The target is a bacterial GIY-YIG domain-containing protein: MFYTYVLRSRKNQKLYYGYTNNLEKRIVEHNSGKDDFTRHNGPWDLVYFEEFTLKTEALKQERFFKSGKGREYVRGKLNNFQIGE

The starting binder is a nanobody, numbered sequentially rather than by an antibody scheme: EVKLVESGGGLVQPGGSLRLSCAASGFTSSIYTTGWYRQTPGKQRDLVADILSFGIIHYGDSVKGRFTISRDNTKNTVYLQMNSLKPEDTAVYYCARFAFKPGYRFLYWGQGTQVTVSS

Predicted complex (target, then binder):
């Protein structure tokens, strides 16, 4: 499975968009200081993700998240909560 | 039924300590954040502390160094140890959980427990 995900900085509320085939490992890496940008703006909170069977779909969705319309889409998802089972 | 139940609140003198518990049941998501929020009348609920997805801990600035959040996964319970309590810590304390599934995020709240710090 491939994932397109959104992190929010607890320091400054900035959003980070990425994709991975291992969500837990990647988020732990962002919070361990291995990436210069994510190190300077940590700690990072996972706030949203989508799942795909194809890598190309996850990459396309990542490009979309980084676009102007994609940021609106993400803001909508972040402002909506659903009551679970 | 998804449920969060807080306990451990009460009346305490300044400088005292309390330990809050949040017992969770009925959750099916494996990716989640659990934390404590507090609210005074007429104000929004403010983050106190949480354990982020995959175990990363974060504290609000006003409680850092005085409060400790911890988790017991065998009891599905999150704790907030509150030390060196001040009158400004007086609030209703809520447990909240953000649970994640692909394309969705779910927010659950407990009923709240009152903490009063007064001489």
């Amino acid at each position: 499975m491939f994932y397109t995900y959104v992190l929010r900085s607890r320091k400054n509320q900035k959003l980070y968009y990425g994709y991975t085939n291992n969500l837990e490992k990647r988020i732990v890496e962002h919070n361990s200081g291995k990436d210069d940008f994510t190190r300077h703006n940590g700690p990072w909170d996972l706030v949203y993700f989508e799942e795909f069977t194809l890598k190309t779909e996850a990459l396309k969705q990542e490009r979309f998240f980084k676009s102007g319309k994609g940021r609106e889409y993400v803001r909508g998802k972040l402002n909506n909560f659903q009551i679970g089972e | 039924e998804v449920k969060l139940v807080e306990s451990g609140g009460g009346l305490v003198q300044p400088g005292g300590s309390l330990r809050l518990s949040c017992a969770a049941s009925g959750f099916t998501s494996s990716i989640y954040t659990t934390g404590w929020y507090r609210q005074t009348p007429g104000k929004q609920r403010d983050l106190v502390a949480d354990i982020l997805s995959f175990g990363i801990i974060h504290y609000g600035d006003s409680v850092k160094g005085r409060f400790t959040i911890s988790r017991d996964n065998t009891k599905n319970t999150v704790y907030l140890q509150m030390n060196s309590l001040k009158p400004e810590d007086t609030a209703v304390y809520y447990c909240a959980r953000f649970a994640f599934k692909p394309g969705y995020r779910f927010l659950y709240w407990g009923q709240g427990t009152q903490v009063t710090v007064s001489s």

The site centers on a target strand running from Trp44 to Glu51. The binder's CDR2 loop lies to one side, against target Arg10 and the helix carrying Glu24 and Ile27. Its CDR3 loop meets the strand and the target's C-terminal tail, around Phe81 to Gly84. All structures and outcomes here come from computation, not from an assay. Each variant is built on the best design so far and compared with it.

Is binding preserved when binder threonine 28, a CDR1 residue with no steady target contact, changes to arginine?

Result: Yes, predicted binding is essentially preserved. Arginine finds no lasting partner either, which probably explains the indifference. The starting design stays.

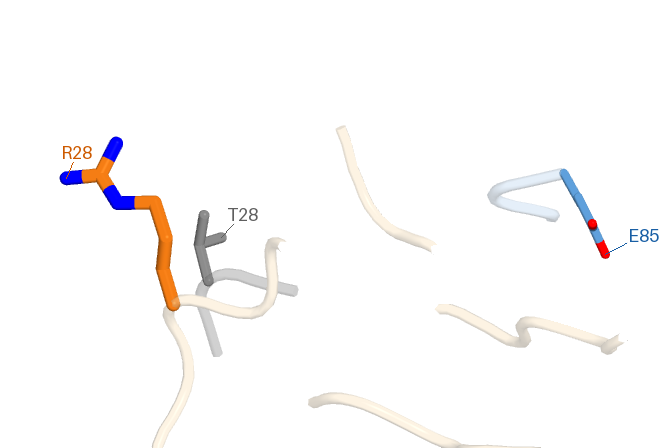
Threonine 28 to arginine near target Glu85, with the old side chain gray, the new one orange and the target blue. The close-ups each come from a single predicted structure, whose polar contacts are dashed; the text goes by what most predictions agree on, which may be fewer bonds.

In CDR3, phenylalanine 106 rests against target Gln82, Ile83 and Gly84. What happens if it becomes arginine?

Result: Predicted binding stays put, and the mutation is not kept. Arginine touches only target Gln82, but a hydrogen bond to it may offset the lost packing.

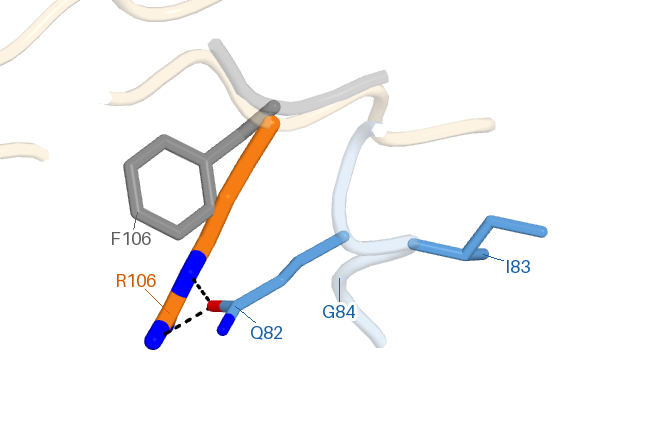
Phenylalanine 106 to arginine, beside target Gln82, Ile83 and Gly84.

Does mutating that same tail-facing phenylalanine 106 to threonine hurt binding?

Result: No, it is predicted to help, and it is carried forward. Threonine touches only target Gln82, while binder Phe100 gains target Leu46 and binder Arg105 loses its packing against target Leu78. These contacts do not explain the gain.

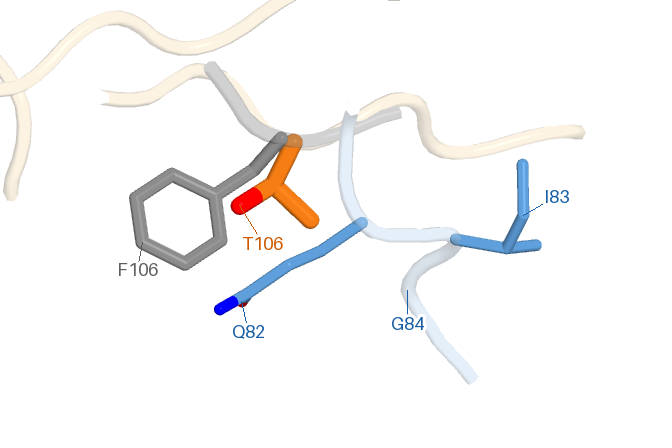
Phenylalanine 106 to threonine, beside target Gln82, Ile83 and Gly84.

Binder tyrosine 108 ends CDR3 and lies against target Gly84. Is the tyrosine 108 to arginine variant an improvement?

Result: No, it is a step backward in predicted binding. Arginine makes no steady contact, and neighboring binder Leu107 loses backbone hydrogen bonds to target Gln82 and Gly84. The tyrosine may help hold the tail in line.

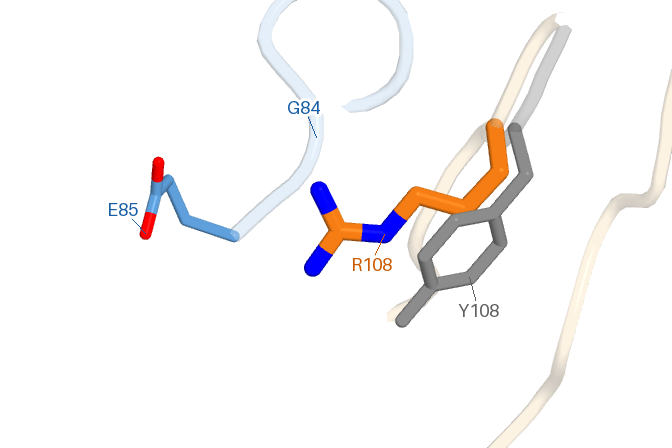
Tyrosine 108 to arginine, near target Gly84 and Glu85.

Is binding preserved with isoleucine 31 to leucine, phenylalanine 54 to tyrosine and tyrosine 108 to phenylalanine together? The first, in CDR1, touches target Phe49; the second, in CDR2, target Glu24 and Ile27; the third, target Gly84.

Result: No, predicted binding is reduced, and the set is dropped. Those contacts all survive, with binder Leu31 adding target Leu46 and binder Tyr54 adding target Leu23. The contacts leave the decline unexplained, and no single mutation can be blamed.

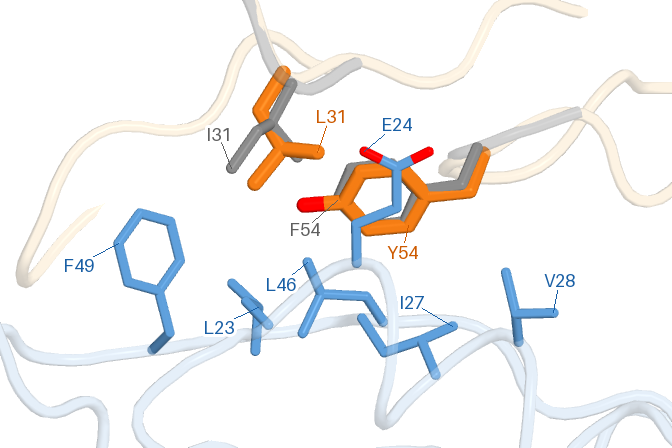
Phenylalanine 54 to tyrosine and isoleucine 31 to leucine, with target Leu23, Glu24, Ile27, Leu46 and Phe49.

What happens on combining isoleucine 56 to lysine, phenylalanine 100 to leucine and tyrosine 104 to arginine? In CDR2, Ile56 meets target Asn31. In CDR3, Phe100 covers target Leu46, Val47 and Phe49, and Tyr104 meets target Gln82.

Result: Predicted binding increases, and all three are kept. Lysine adds target Pro43, leucine covers the same hydrophobic patch, and arginine only grazes target Tyr48 and Gln82. Binder Thr33 gains a hydrogen bond to target Asp45, and binder Leu47 reaches target Arg10. The interface may settle more snugly, but the credit belongs to the group.

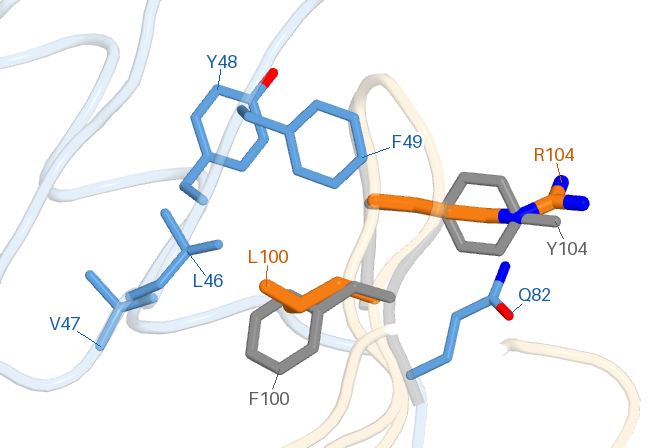
Phenylalanine 100 to leucine and tyrosine 104 to arginine, with target Leu46 through Phe49 and Gln82.

In CDR2, leucine 52 sits against target Arg10, Pro43 and Asp45. Does leucine 52 to aspartate hurt binding?

Result: Yes, it hurts predicted binding, so leucine stays. The packing disappears, as does the hydrogen bond from binder Thr33. Losing a nonpolar side chain is the likely cost, and the new negative charge also sits near that of target Asp45.

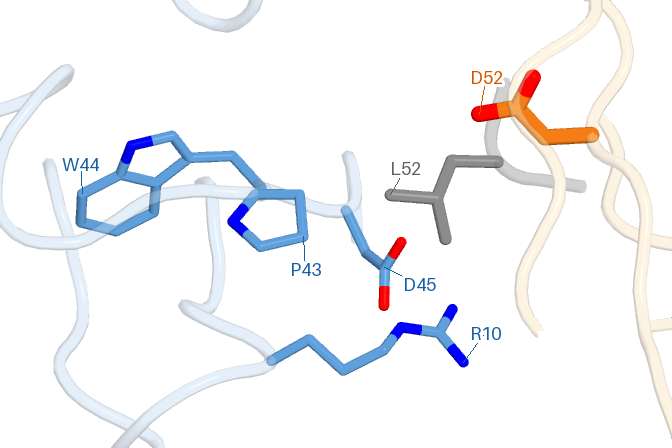
Leucine 52 to aspartate, among target Arg10, Pro43, Trp44 and Asp45.

Histidine 58, also in CDR2, touches target Arg10 and Pro43. Does histidine 58 to valine hurt or help?

Result: Neither, by prediction, and histidine stays. Valine keeps only the contact with target Pro43, suggesting that the ring's contact with target Arg10 is dispensable.

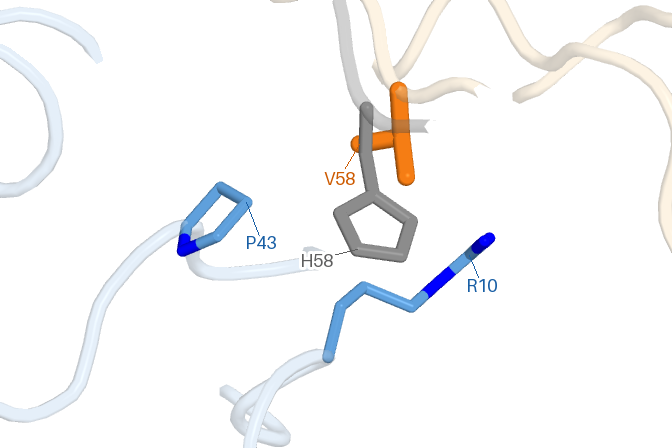
Histidine 58 to valine, beside target Arg10 and Pro43.

Is leucine 52 to threonine, at the position facing target Arg10, Pro43 and Asp45, an improvement on the best design so far?

Result: No, it is a large step backward in predicted binding and is discarded. Threonine makes no stable contact, and binder Thr33 again loses its hydrogen bond. Since an uncharged replacement also suffers, leucine's reach and nonpolar bulk probably matter more than charge.

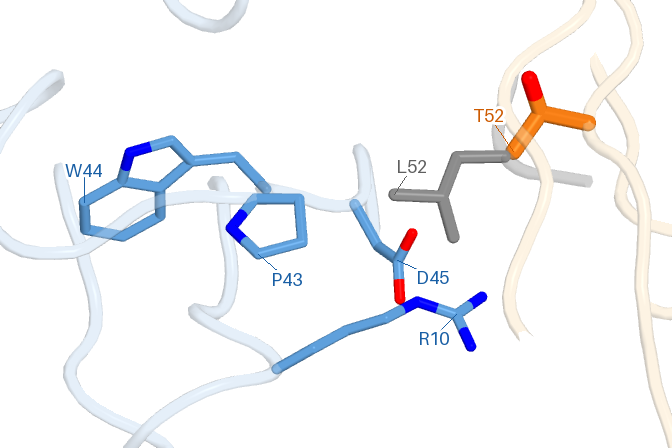
Leucine 52 to threonine, among target Arg10, Pro43, Trp44 and Asp45.

In CDR3, proline 102 lies on target Phe49 and Glu51. Is binding preserved in the proline 102 to leucine variant?

Result: No, predicted binding is greatly reduced, and proline stays. The variant cannot be placed reliably on the target, so its contacts are unknown. Proline's rigid ring may shape the loop so that binder Gly103 can pair with the backbone of target Phe49.

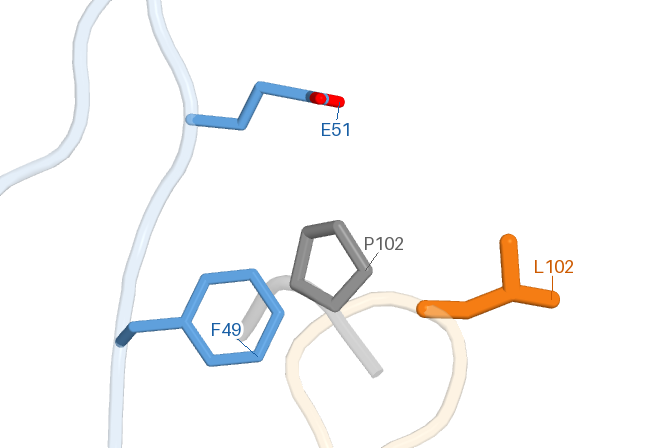
Proline 102 to leucine, laid onto the earlier design's pose, with target Phe49 and Glu51.

Binder phenylalanine 54 leans on the target helix at Glu24 and Ile27. What happens if it becomes proline?

Result: Predicted binding decreases sharply, and the mutation is dropped. Proline touches target Val28 instead, while binder Ser53 loses target Leu46 and binder Lys56 loses target Asn31. It probably both covers less of the helix and distorts CDR2.

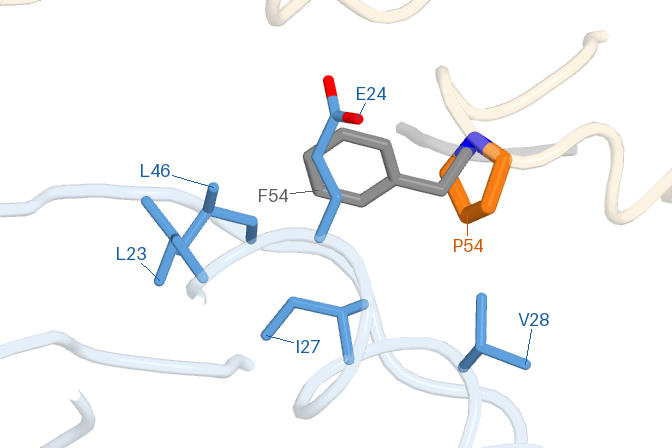
Phenylalanine 54 to proline, facing target Glu24, Ile27, Val28 and Leu46.

Does arginine 105 to asparagine hurt binding? This CDR3 arginine hydrogen-bonds to the backbone of target Val47 and Leu78, lies against target Val47 and Phe81, and pairs backbone to backbone with target Gln82. It also sits near the like charge of target Arg8.

Result: Yes, it hurts predicted binding, and arginine stays. Asparagine removes the charge pairing and keeps the hydrogen bonds to target Val47 and Gln82 and the contact with Phe81. It loses the bond to target Leu78, probably being too short to bridge strand and helix.

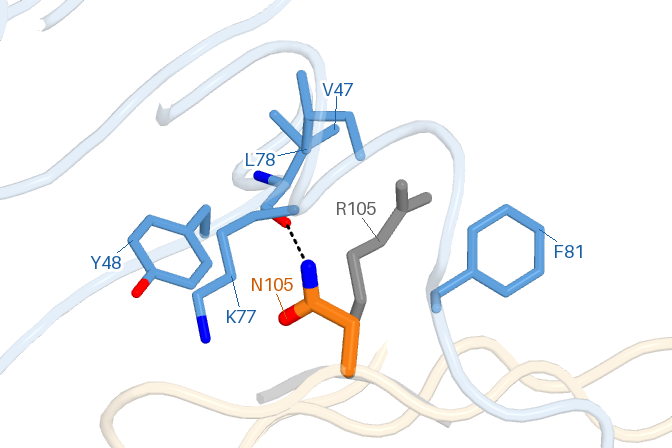
Arginine 105 to asparagine, with target Val47, Leu78 and Phe81.

Does phenylalanine 54 to aspartate, replacing the ring against target Glu24 and Ile27, hurt or help?

Result: It hurts predicted binding badly and is not kept. No dependable bound arrangement emerges. A small acid is probably a poor substitute for a ring beside the target's nonpolar Ile27 and acidic Glu24.

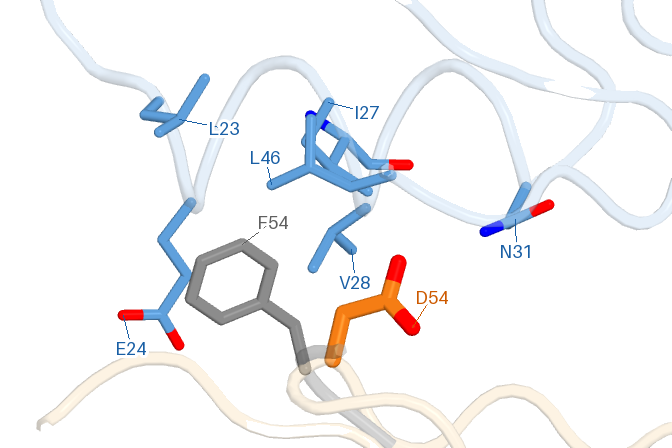
Phenylalanine 54 to aspartate, laid onto the earlier design's pose, with target Leu23, Glu24, Ile27 and Val28.

In CDR2, aspartate 50 forms a salt bridge with target Arg10. Is aspartate 50 to tyrosine an improvement?

Result: No, predicted binding falls far back, so aspartate stays. The modelled complex is too uncertain to read contacts from. Tyrosine cannot supply the negative charge, and its bulk may crowd the site.

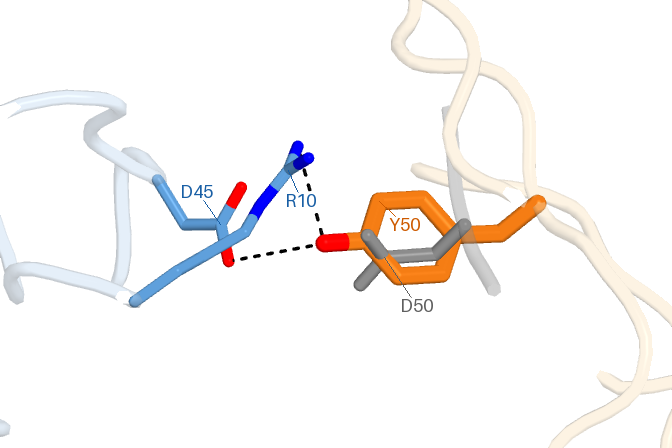
Aspartate 50 to tyrosine, near target Arg10 and Asp45.

Is binding preserved with histidine 58 to tryptophan, where the histidine meets target Arg10 and Pro43?

Result: Yes, predicted binding is essentially preserved, and the best design so far stands. Tryptophan touches both residues, while binder Leu52 loses them. With valine also tolerated, this position seems undemanding about size.

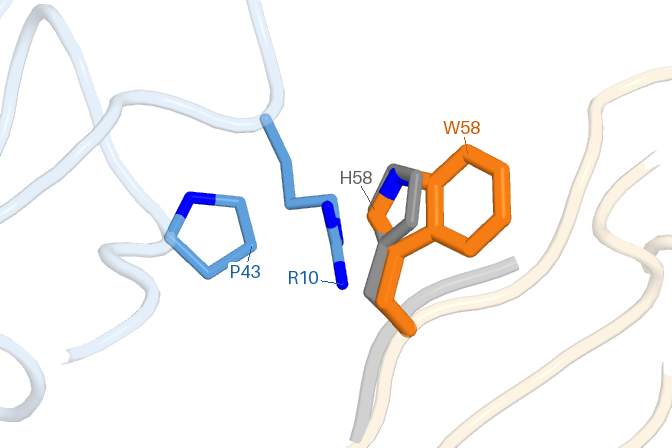
Histidine 58 to tryptophan, beside target Arg10 and Pro43.

Binder threonine 106 touches target Gln82. What happens with threonine 106 to phenylalanine, the starting residue?

Result: Predicted binding increases, and phenylalanine is carried forward. The ring spans target Gln82 through Glu85, and binder Arg104 settles against target Gln82. Broader coverage of the tail may help, yet threonine wins the earlier comparison. The preference may depend on the intervening mutations at binder positions 56, 100 and 104, though the contacts do not settle this.

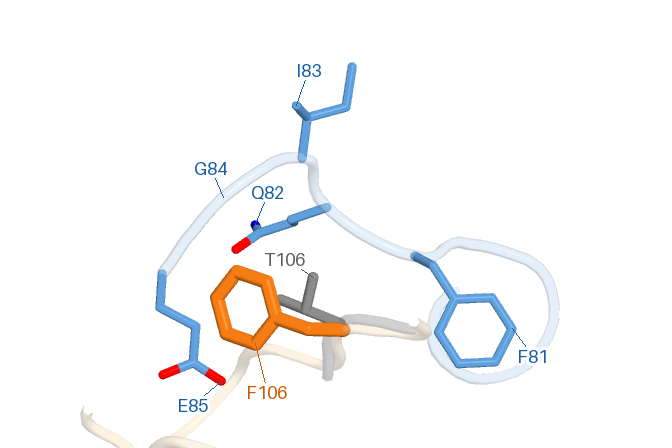
Threonine 106 to phenylalanine, along target Phe81 through Glu85.

Binder arginine 105 now hydrogen-bonds to the backbone of target Val47, Lys77, Leu78 and Gln82, and lies against target Tyr48, Leu78 and Phe81. Does arginine 105 to isoleucine hurt binding?

Result: Yes, it severely hurts predicted binding and is discarded. The binder has no trustworthy placement. Isoleucine's shorter side chain cannot form hydrogen bonds, which likely undoes the bridge.

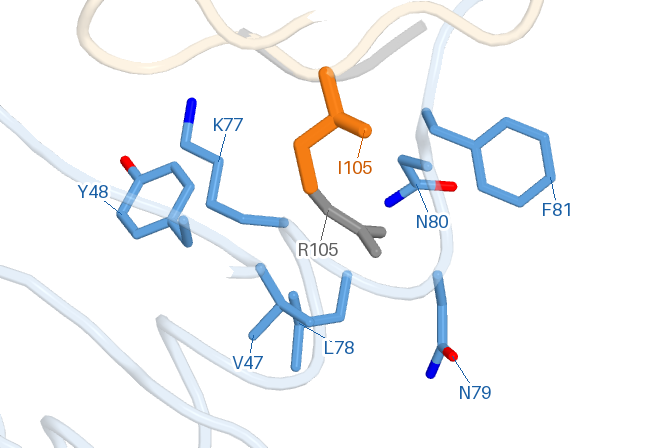
Arginine 105 to isoleucine, with target Val47, Tyr48, Lys77, Leu78 and Phe81.

Do alanine 99 to lysine, proline 102 to tyrosine and arginine 105 to leucine, all in CDR3, together hurt or help? The alanine just brushes target Glu85, the proline meets target Phe49 and Glu51, and the arginine makes the bonds just described.

Result: They hurt predicted binding greatly, leave no reliable complex and are dropped. Other replacements at 102 and 105 are costly alone, making those positions plausible causes, but this variant cannot separate the three mutations.

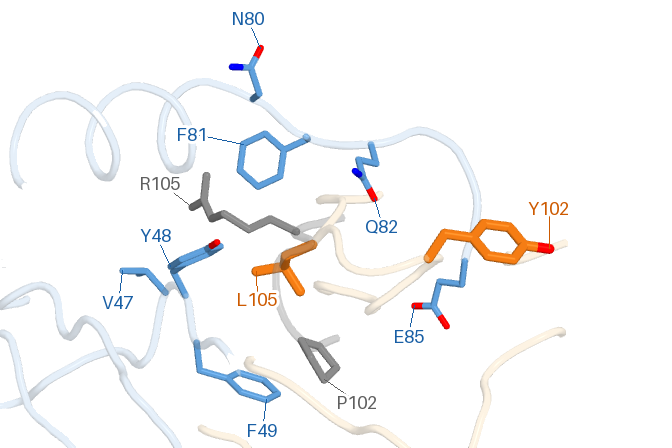
Arginine 105 to leucine and proline 102 to tyrosine, laid onto the earlier design's pose, with target Val47, Phe49, Phe81 and Gln82.

The best design overall is the threonine 106 to phenylalanine variant: EVKLVESGGGLVQPGGSLRLSCAASGFTSSIYTTGWYRQTPGKQRDLVADILSFGKIHYGDSVKGRFTISRDNTKNTVYLQMNSLKPEDTAVYYCARFALKPGRRFLYWGQGTQVTVSS

It differs from the start by isoleucine 56 to lysine, phenylalanine 100 to leucine and tyrosine 104 to arginine. Its predicted binding is far better, and its interface is modelled with confidence.

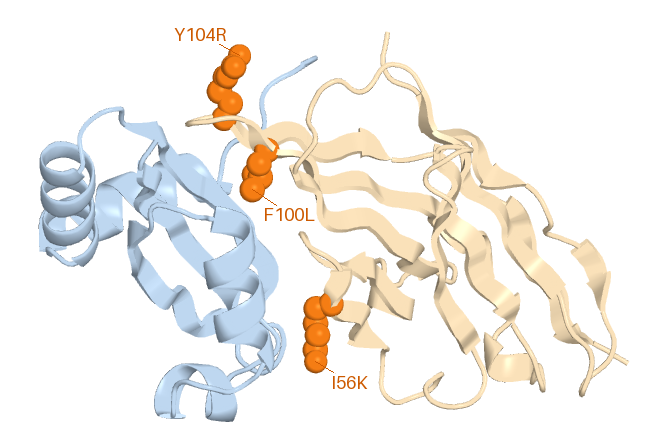
The final complex, with the target pale blue, the binder pale orange and side chains that differ from the start as orange spheres.

What does this target want from a binder? In CDR2, the predictions favor aspartate at 50 to pair with target Arg10, leucine's nonpolar bulk at 52 beside target Asp45, and phenylalanine at 54 against the helix. In CDR3, they favor proline at 102 over target Phe49 and a long hydrogen-bond donor, arginine, at 105 to reach the target's backbone. Binder Lys56, Leu100 and Arg104 are favored as a set, and alongside them aromatic Phe106 and Tyr108 line the target's tail.

Binder positions 28 and 58 tolerate the replacements tried. The predictions argue against short polar residues at 52, proline or aspartate at 54, arginine at 108, and giving up the charge at 50, the proline at 102 or the arginine at 105.